# Designing a minibinder against Rickettsia conorii CspA

A sheet surface that mixes exposed aromatic rings with charged side chains is an awkward thing to bind. The rings offer nonpolar area to cover, but burying a neighbouring charge without a partner is costly. The cold shock-like protein CspA from Rickettsia conorii presents such a surface, and the binder here is a helical miniprotein of 78 residues.

Target sequence: MATNIVGKVKWYNSTKNFGFIEQDNGGKDVFVHKSAVDAAGLHSLEEGQDVIFDLEEKQGKAYAVNLRIK

Starting binder sequence: SLRERRLKRRLARRLARIFKKVKNADEELKQLFQQAIDEMSGDDLEDLVEALEDALEKRPYPAEFVKNVVEWAIFAAQ

Here is the predicted structure of the unmutated complex.
């Protein structure tokens, strides 16, 4: 499990409750759901927002958890 | 239900219009749209369609991005 990954919000739709984060060190864009945003105490993410997160895997799909603002 | 099938028919037509707007749309994207129709509830599918329409209204997205969004939407609906 990868931790303390730095990224930048590429796209987030707060009405549909998901988005993608571009990893600073390269790699595939990482899915983020509203549940991680809510857990971080945020109402939404803005395009370009610097974030730190951990990767979690479910059924072969990697997504952001432990989301926090840089 | 009959209500859900009617909704999905309307959403399929909206997806067909989205397909024409996607840059470099291909057969894989068409197959993913069909998979979403088959596997997602009408409400979840409507949310996806609205998100794609909103996104494409703001800027042109390539097929690669749209496929990624649809794949994750299908997975998240499971």
């Amino acid at each position: 499990m990868a931790t303390n990954i730095v990224g930048k919000v590429k796209w987030y739709n707060s009405t549909k409750n998901f988005g993608f984060i571009e990893q600073d060190n390269g790699g595939k864009d990482v899915f983020v759901h509203k549940s991680a945003v809510d857990a971080a105490g945020l109402h939404s993410l803005e395009e370009g927002q610097d974030v730190i997160f951990d990767l979690e895997e479910k059924q072969g799909k990697a997504y952001a958890v432990n989301l926090r603002i840089k | 239900s009959l209500r859900e099938r009617r909704l999905k028919r309307r959403l399929a037509r909206r997806l067909a219009r989205i397909f024409k707007k996607v840059k470099n749309a291909d057969e894989e994207l068409k197959q993913l749209f069909q998979q979403a129709i088959d596997e997602m509830s009408g409400d979840d599918l409507e949310d996806l369609v609205e998100a794609l329409e909103d996104a494409l209204e703001k800027r042109p997205y390539p097929a690669e991005f749209v496929k990624n969004v649809v794949e994750w939407a299908i997975f998240a609906a499971q």

All structures and binding effects described here are inferred by computation, and none has been observed in an experiment. Each step applies one or more mutations to the best design so far, and mutated residues always belong to the binder. The starting design has no reliable placement on the target, so its contacts are unknown.

## Step 1. Position 62

The first mutation is proline 62 to serine, in a binder loop. Predicted affinity is about the same, and the starting design is retained. Serine should loosen the backbone, but the binder's placement stays uncertain.

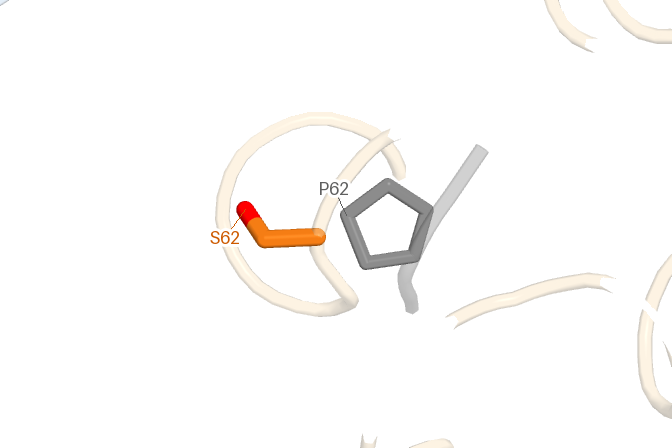
Proline 62 to serine, with the old side chain gray and the new one orange; target residues, blue in close-ups, are too distant to appear. Dashes in these pictures mark polar contacts in a single prediction; a bond that most other predictions lack is treated as absent in the text.

## Step 2. Positions 51 and 69

Alanine 51 to glutamine in helix 3 is paired with valine 69 to tyrosine in helix 4. The pair lowers predicted affinity and is dropped. Both side chains become larger and more polar, but without a dependable model of the complex neither can be blamed.

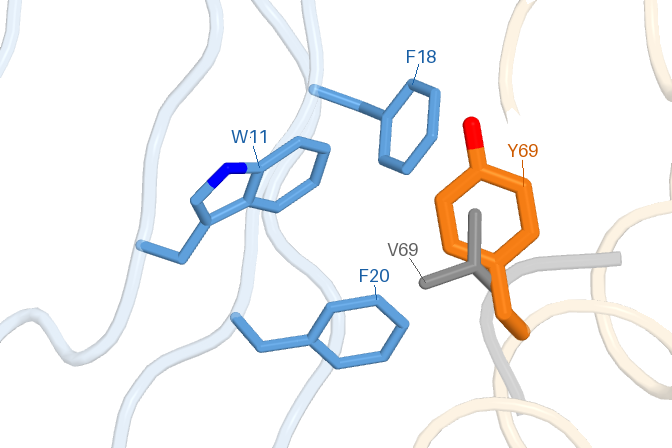
Valine 69 to tyrosine, with target Trp11, Phe18 and Phe20.

## Step 3. Positions 65 and 72

Helix 4 exchanges two aromatic residues through phenylalanine 65 to isoleucine and tryptophan 72 to methionine. Predicted affinity is lower than for the starting design. No contacts can be assigned, though the result suggests that hydrophobicity alone does not replace a ring at one or both positions.

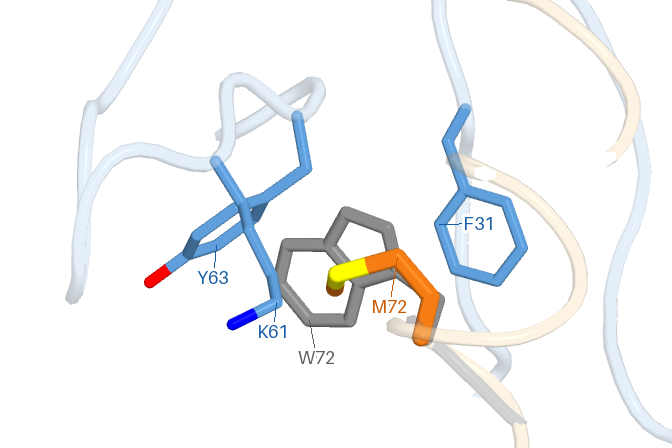
Tryptophan 72 to methionine near target Phe31, Lys61 and Tyr63, with the old binder overlaid on the new pose.

## Step 4. Position 75

Phenylalanine 75 to glutamate puts a charge in place of a ring near the end of helix 4. Predicted affinity hardly moves, and the mutation is not kept. The binding mode remains unresolved, but tolerance of so different a residue suggests that this ring contributes little.

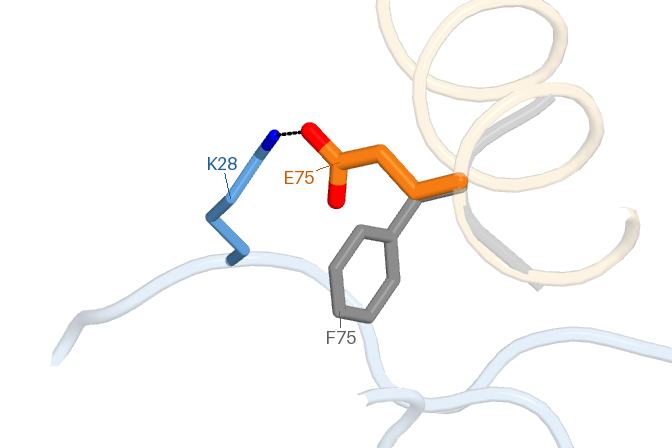
Phenylalanine 75 to glutamate near target Lys28, with the old binder overlaid on the new pose.

## Step 5. Positions 47, 59 and 68

This step combines aspartate 47 to tryptophan in helix 3, arginine 59 to serine in a loop, and asparagine 68 to isoleucine in helix 4. The variant has lower predicted affinity and is discarded. Losing charged and hydrogen-bonding groups may matter, although there is no trustworthy structure to check this against.

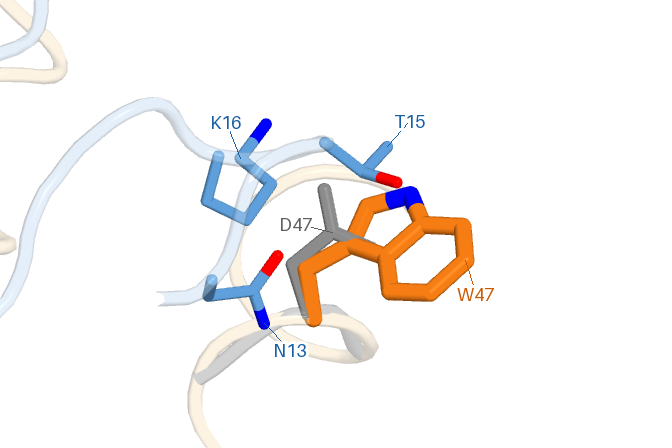
Aspartate 47 to tryptophan near target Asn13, Thr15 and Lys16, with the old binder overlaid on the new pose.

## Step 6. Position 51

Alanine 51 to glutamate is tried alone. Compared with the starting design, predicted affinity is lower. Contacts are still unknown, but this result and the glutamine in step 2 are consistent with a position that disfavors long polar side chains.

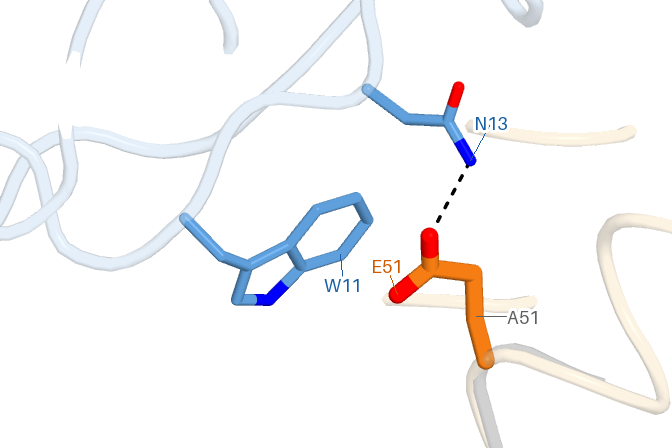
Alanine 51 to glutamate near target Trp11 and Asn13, with the old binder overlaid on the new pose.

## Step 7. Positions 50, 75 and 78

Glutamate 50 to aspartate in helix 3 accompanies phenylalanine 75 to isoleucine and, at the chain's end, glutamine 78 to alanine. Predicted affinity is essentially unchanged, so the starting design stays. The complex is still poorly defined, and position 75 again appears to manage without a ring.

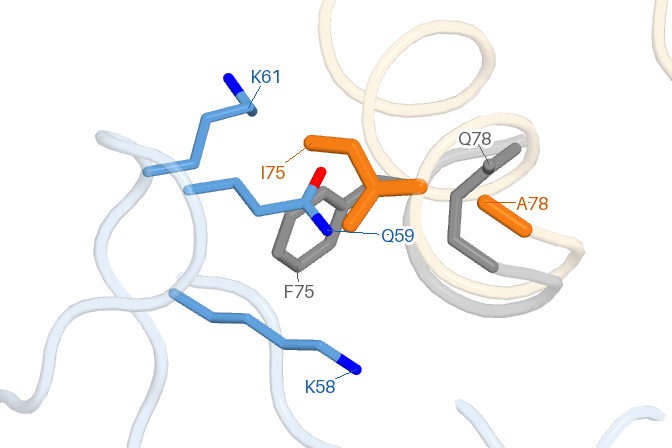
Phenylalanine 75 to isoleucine and glutamine 78 to alanine, with target Lys58, Gln59 and Lys61.

## Step 8. Positions 17, 72 and 75

Arginine 17 to lysine in helix 1 comes with tryptophan 72 to alanine and phenylalanine 75 to alanine. Together they give lower predicted affinity and no settled placement. Since position 75 has tolerated other residues, the missing tryptophan is the likeliest cause, though this step does not isolate it.

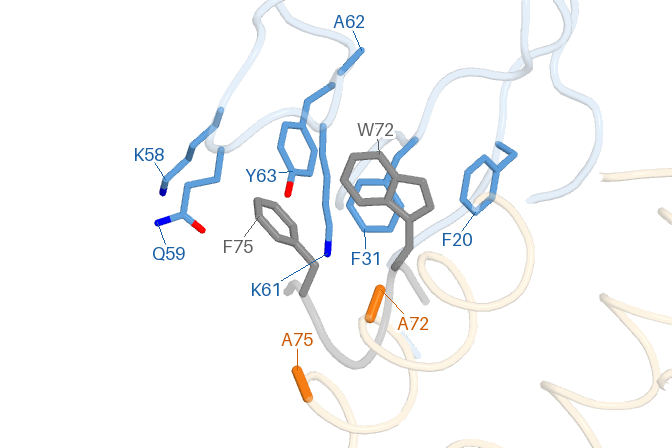
Tryptophan 72 to alanine and phenylalanine 75 to alanine, with target residues including Phe20, Phe31, Lys58 and Tyr63.

## Step 9. Positions 47, 55 and 68

Helix 3 receives aspartate 47 to glutamate and alanine 55 to phenylalanine, while helix 4 receives asparagine 68 to leucine. Predicted affinity stays level, and none is carried forward. The added nonpolar bulk does not establish a binding mode, and individual effects could be cancelling.

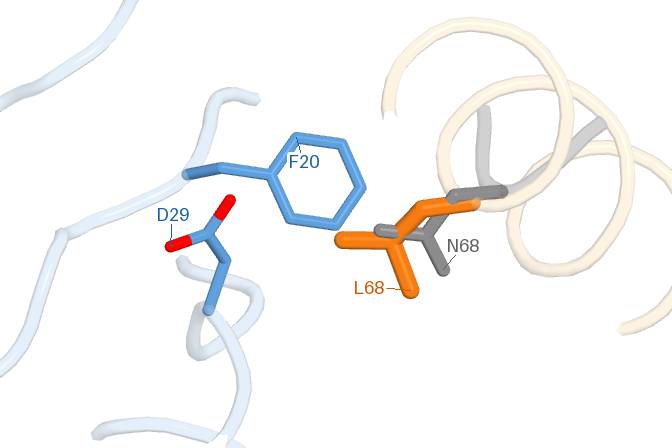
Asparagine 68 to leucine, with target Phe20 and Asp29.

## Step 10. Positions 72 and 75

Tryptophan 72 to serine and phenylalanine 75 to glutamate make helix 4 more polar. The result is lower predicted affinity, again without assignable contacts. The same glutamate alone makes little difference in step 4, which points to the change at position 72.

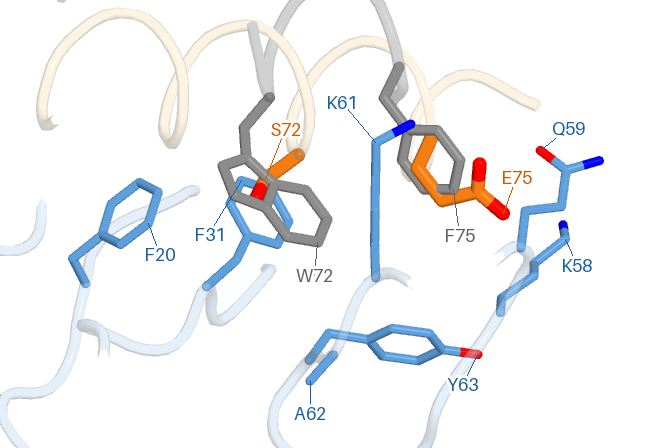
Tryptophan 72 to serine and phenylalanine 75 to glutamate, with target residues including Phe20, Phe31, Lys61 and Tyr63.

## Step 11. Position 50

Glutamate 50 to tyrosine replaces an acid with a neutral ring. Predicted affinity comes out lower than for the starting design. No firm geometry explains this, but the apparent tolerance of aspartate in step 7 suggests that negative charge is useful here.

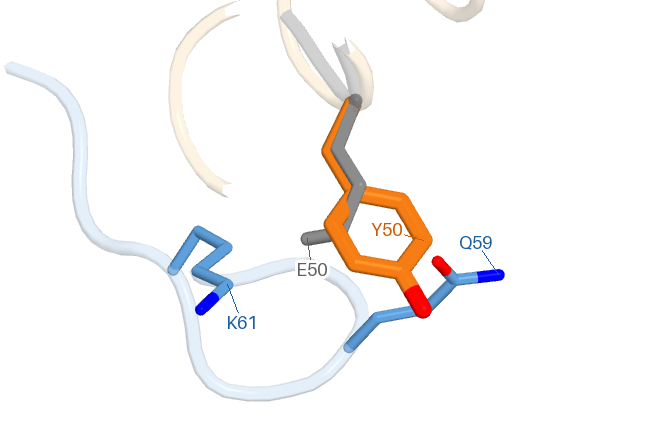
Glutamate 50 to tyrosine near target Gln59 and Lys61, with the old binder overlaid on the new pose.

## Step 12. Position 72

Tryptophan 72 to leucine is the only mutation. It lowers predicted affinity, leaving the starting sequence as the best design so far. Placement is uncertain, but the loss now traces to this position alone. The broad indole ring probably supplies packing that smaller side chains cannot, which also fits the methionine, alanine and serine variants.

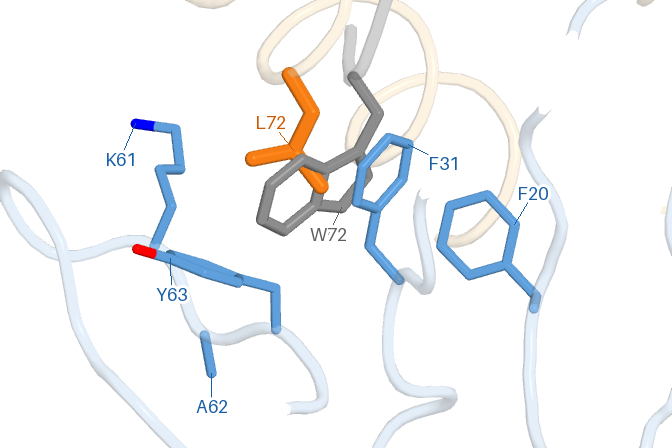
Tryptophan 72 to leucine, with target Phe20, Phe31, Lys61, Ala62 and Tyr63.

## Step 13. Position 55

Alanine 55 to leucine enlarges a helix 3 side chain with no known target partner. Predicted affinity is higher, and this becomes the best design so far.

The binder now adopts a credible position, with its Leu55 resting against target Trp11. Leucine plausibly reaches an exposed ring that alanine is too short to cover. Phenylalanine at this position brings no net gain in step 9, so either shape matters as well as size, or the accompanying mutations there mask a benefit.

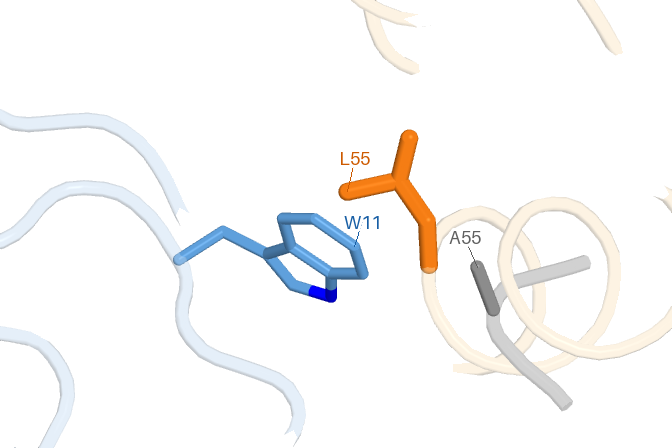
Alanine 55 to leucine, with target Trp11.

## Step 14. Position 59

In the Leu55 design, arginine 59 to tryptophan alters a loop residue that forms a salt bridge with target Glu47. Predicted affinity is lower, so arginine stays. The variant no longer has a well-defined placement. Tryptophan cannot form the charge pair, and its rigid bulk may also fit the loop poorly.

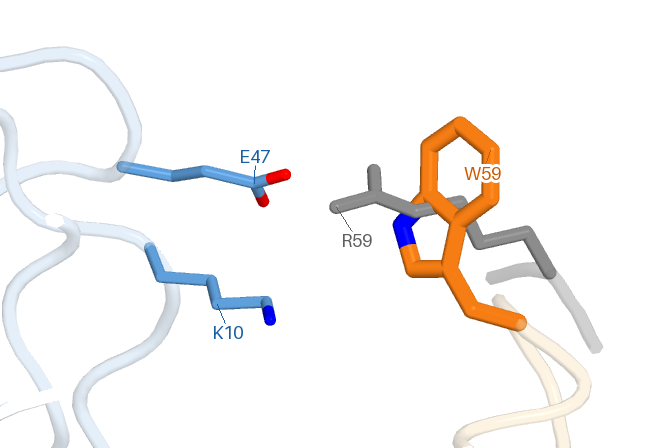
Arginine 59 to tryptophan, with target Lys10 and Glu47.

## Step 15. Positions 51, 54 and 65

The mutations are alanine 51 to aspartate, aspartate 54 to isoleucine and phenylalanine 65 to asparagine. Beforehand, binder Ala51 lies against target Trp11, binder Asp54 grazes target Trp11 and Asn13, and binder Phe65 covers target Lys10, Phe20 and Asp29.

With all three, predicted affinity is lower, and the set is rejected. The binding mode becomes uncertain. Removing the Phe65 ring and placing an acid beside target Trp11 are both plausible costs, the latter echoing step 6, but the effects cannot be separated.

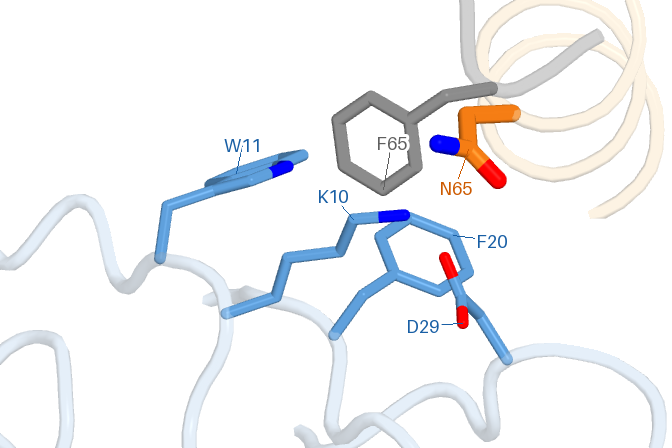
Phenylalanine 65 to asparagine, with target Lys10, Trp11, Phe20 and Asp29.

## Step 16. Positions 42, 50 and 62

Glycine 42 to alanine in helix 3 joins glutamate 50 to aspartate and proline 62 to serine. Of the old residues, only Glu50 steadily touches the target, lying along its Lys16 and forming a salt bridge with it.

Predicted affinity is lower than for the Leu55 design, and the placement is lost. The shorter acid may reach the lysine less well, or the loop may become too flexible. Both mutations appear tolerated in the starting design, however, so any such cost would depend on context.

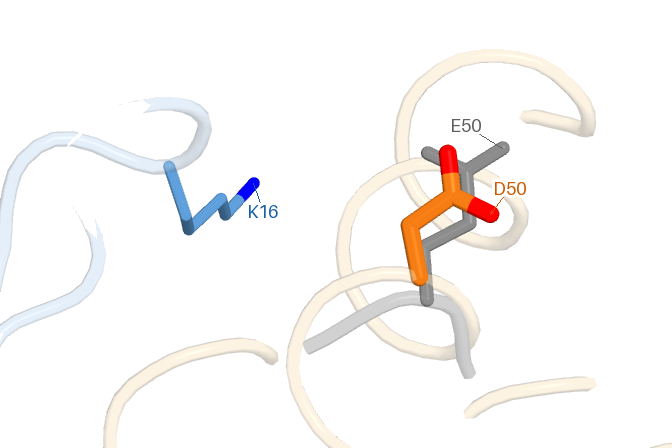
Glutamate 50 to aspartate, with target Lys16.

## Step 17. Positions 7, 51 and 75

This step tries leucine 7 to lysine, alanine 51 to valine and phenylalanine 75 to leucine. Binder Leu7, in helix 1, has no lasting target contact. Binder Ala51 meets target Trp11, and binder Phe75 leans on target Gln59 and Lys61.

Predicted affinity is about the same, and the Leu55 design remains the best design so far. Val51 touches target Trp11, Lys16 and Phe18, Leu75 touches target Lys58 and Gln59, and Lys7 stays out of the interface. Binder Asn68 gains a hydrogen bond to the backbone of target Asp29, and binder Glu71 settles against target Lys61.

Losses may offset these gains. Binder Glu50 stops packing against target Lys16, while binder Arg59 gives up its salt bridge and sits near the like charge of target Lys10.

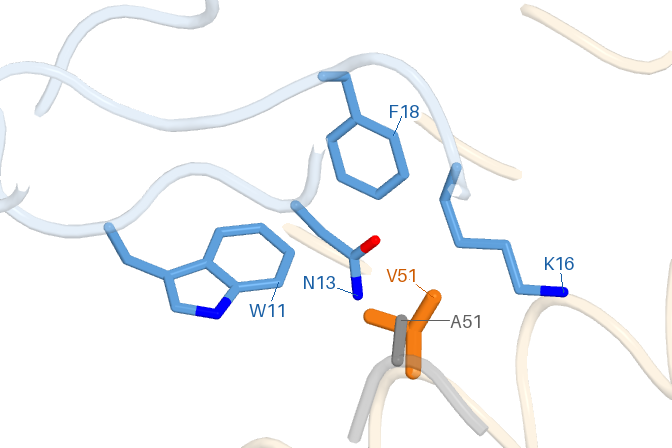
Alanine 51 to valine, with target Trp11, Asn13, Lys16 and Phe18.

## Step 18. Positions 73 and 75

Alanine 73 to isoleucine and phenylalanine 75 to leucine both fall in helix 4. Ala73 has no consistent target partner, while Phe75 contacts target Gln59 and Lys61.

Predicted affinity is much higher, and both mutations are carried forward. Ile73 now reaches target Phe18, and Leu75 keeps contact with target Gln59. Binder Asn68 comes against target Lys28 and hydrogen bonds to the backbone of target Asp29. Some packing disappears: binder Asp47 with target Lys16, binder Ala51 with target Trp11, and binder Val69 with target Phe18.

A reasonable inference is that the branched isoleucine covers Phe18 better than Val69 does. Leu75 also appears in step 17 without a net gain, but Ile73 is never tried alone, so the credit belongs to the pair.

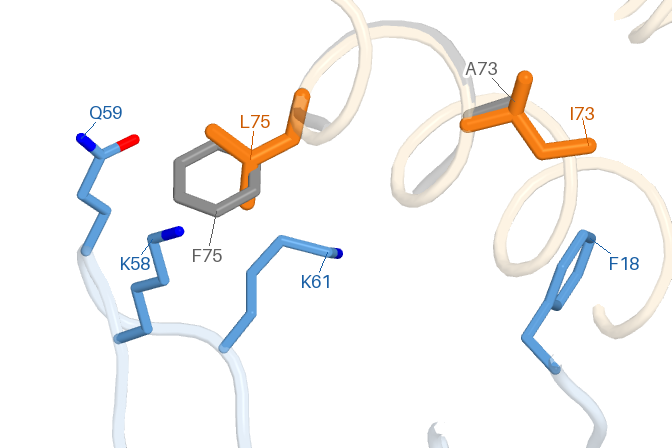
Alanine 73 to isoleucine and phenylalanine 75 to leucine, with target Phe18, Lys58, Gln59 and Lys61.

## Step 19. Positions 7, 19 and 42

Leucine 7 to lysine and phenylalanine 19 to arginine in helix 1 are combined with glycine 42 to alanine. None of the old residues makes a persistent target contact.

The combination has higher predicted affinity and is kept. The new residues also lack stable target partners, so contacts do not explain the gain. A more polar surface or a firmer helix 3 might favor the binder's fold, but Lys7 and Ala42 each occur in earlier sets that bring no improvement.

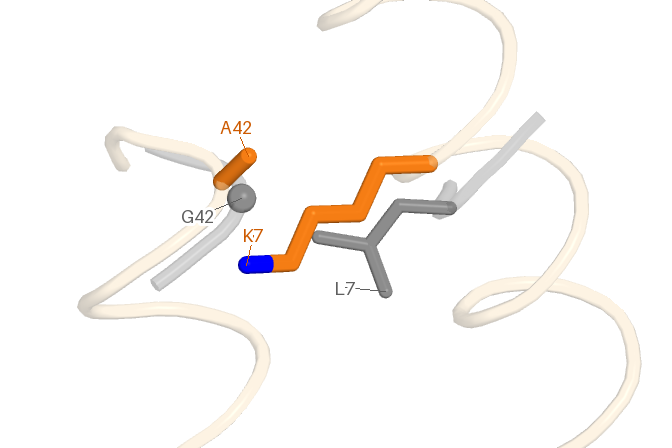
Leucine 7 to lysine and glycine 42 to alanine, with no target residue near enough to draw.

## The resulting design

The best design overall comes from step 19 and carries Lys7, Arg19, Ala42, Leu55, Ile73 and Leu75. Its predicted affinity is much higher than that of the starting design, and its interface is modelled with moderate confidence.

Final binder sequence: SLRERRKKRRLARRLARIRKKVKNADEELKQLFQQAIDEMSADDLEDLVEALEDLLEKRPYPAEFVKNVVEWIILAAQ

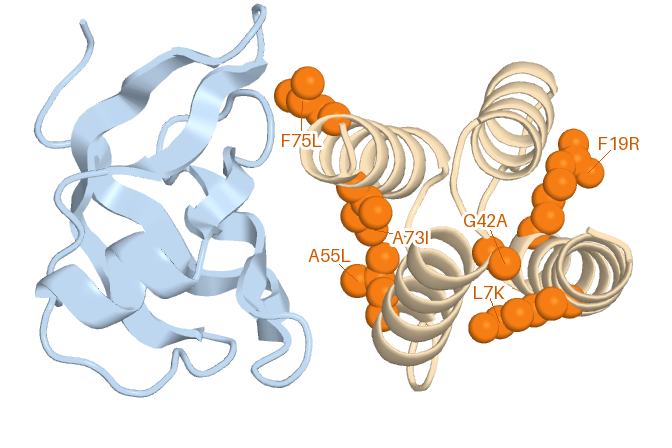
The final complex, with the target pale blue, the binder pale orange and side chains that differ from the start as orange spheres.

## What this target wants from a binder

The predictions favor nonpolar side chains on helices 3 and 4 that cover the target's exposed rings. Branched aliphatic residues suit binder positions 55 and 73, with leucine against target Trp11 and isoleucine against target Phe18. Position 72 favors tryptophan, which spans target Phe20, Phe31, Lys61 and Tyr63. Binder Phe65 and Val69 add cover over target Phe20, although neither is tested alone. Position 75 is more permissive, and its leucine ends up beside target Lys58.

Around this patch, the models favor complementary polar groups. Binder Asp47 and Glu50 pair with target Lys16, binder Glu71 with target Lys61, and binder Arg59 with target Glu47. Binder Asp54 hydrogen bonds to target Trp11 and Asn13, and binder Asn68 to target Lys61 and the backbone of target Asp29.

The clearest things to avoid, judging by predicted affinity, are a smaller side chain at binder position 72, an acid at position 51, and a bulky aromatic residue in place of the charge at position 50 or 59.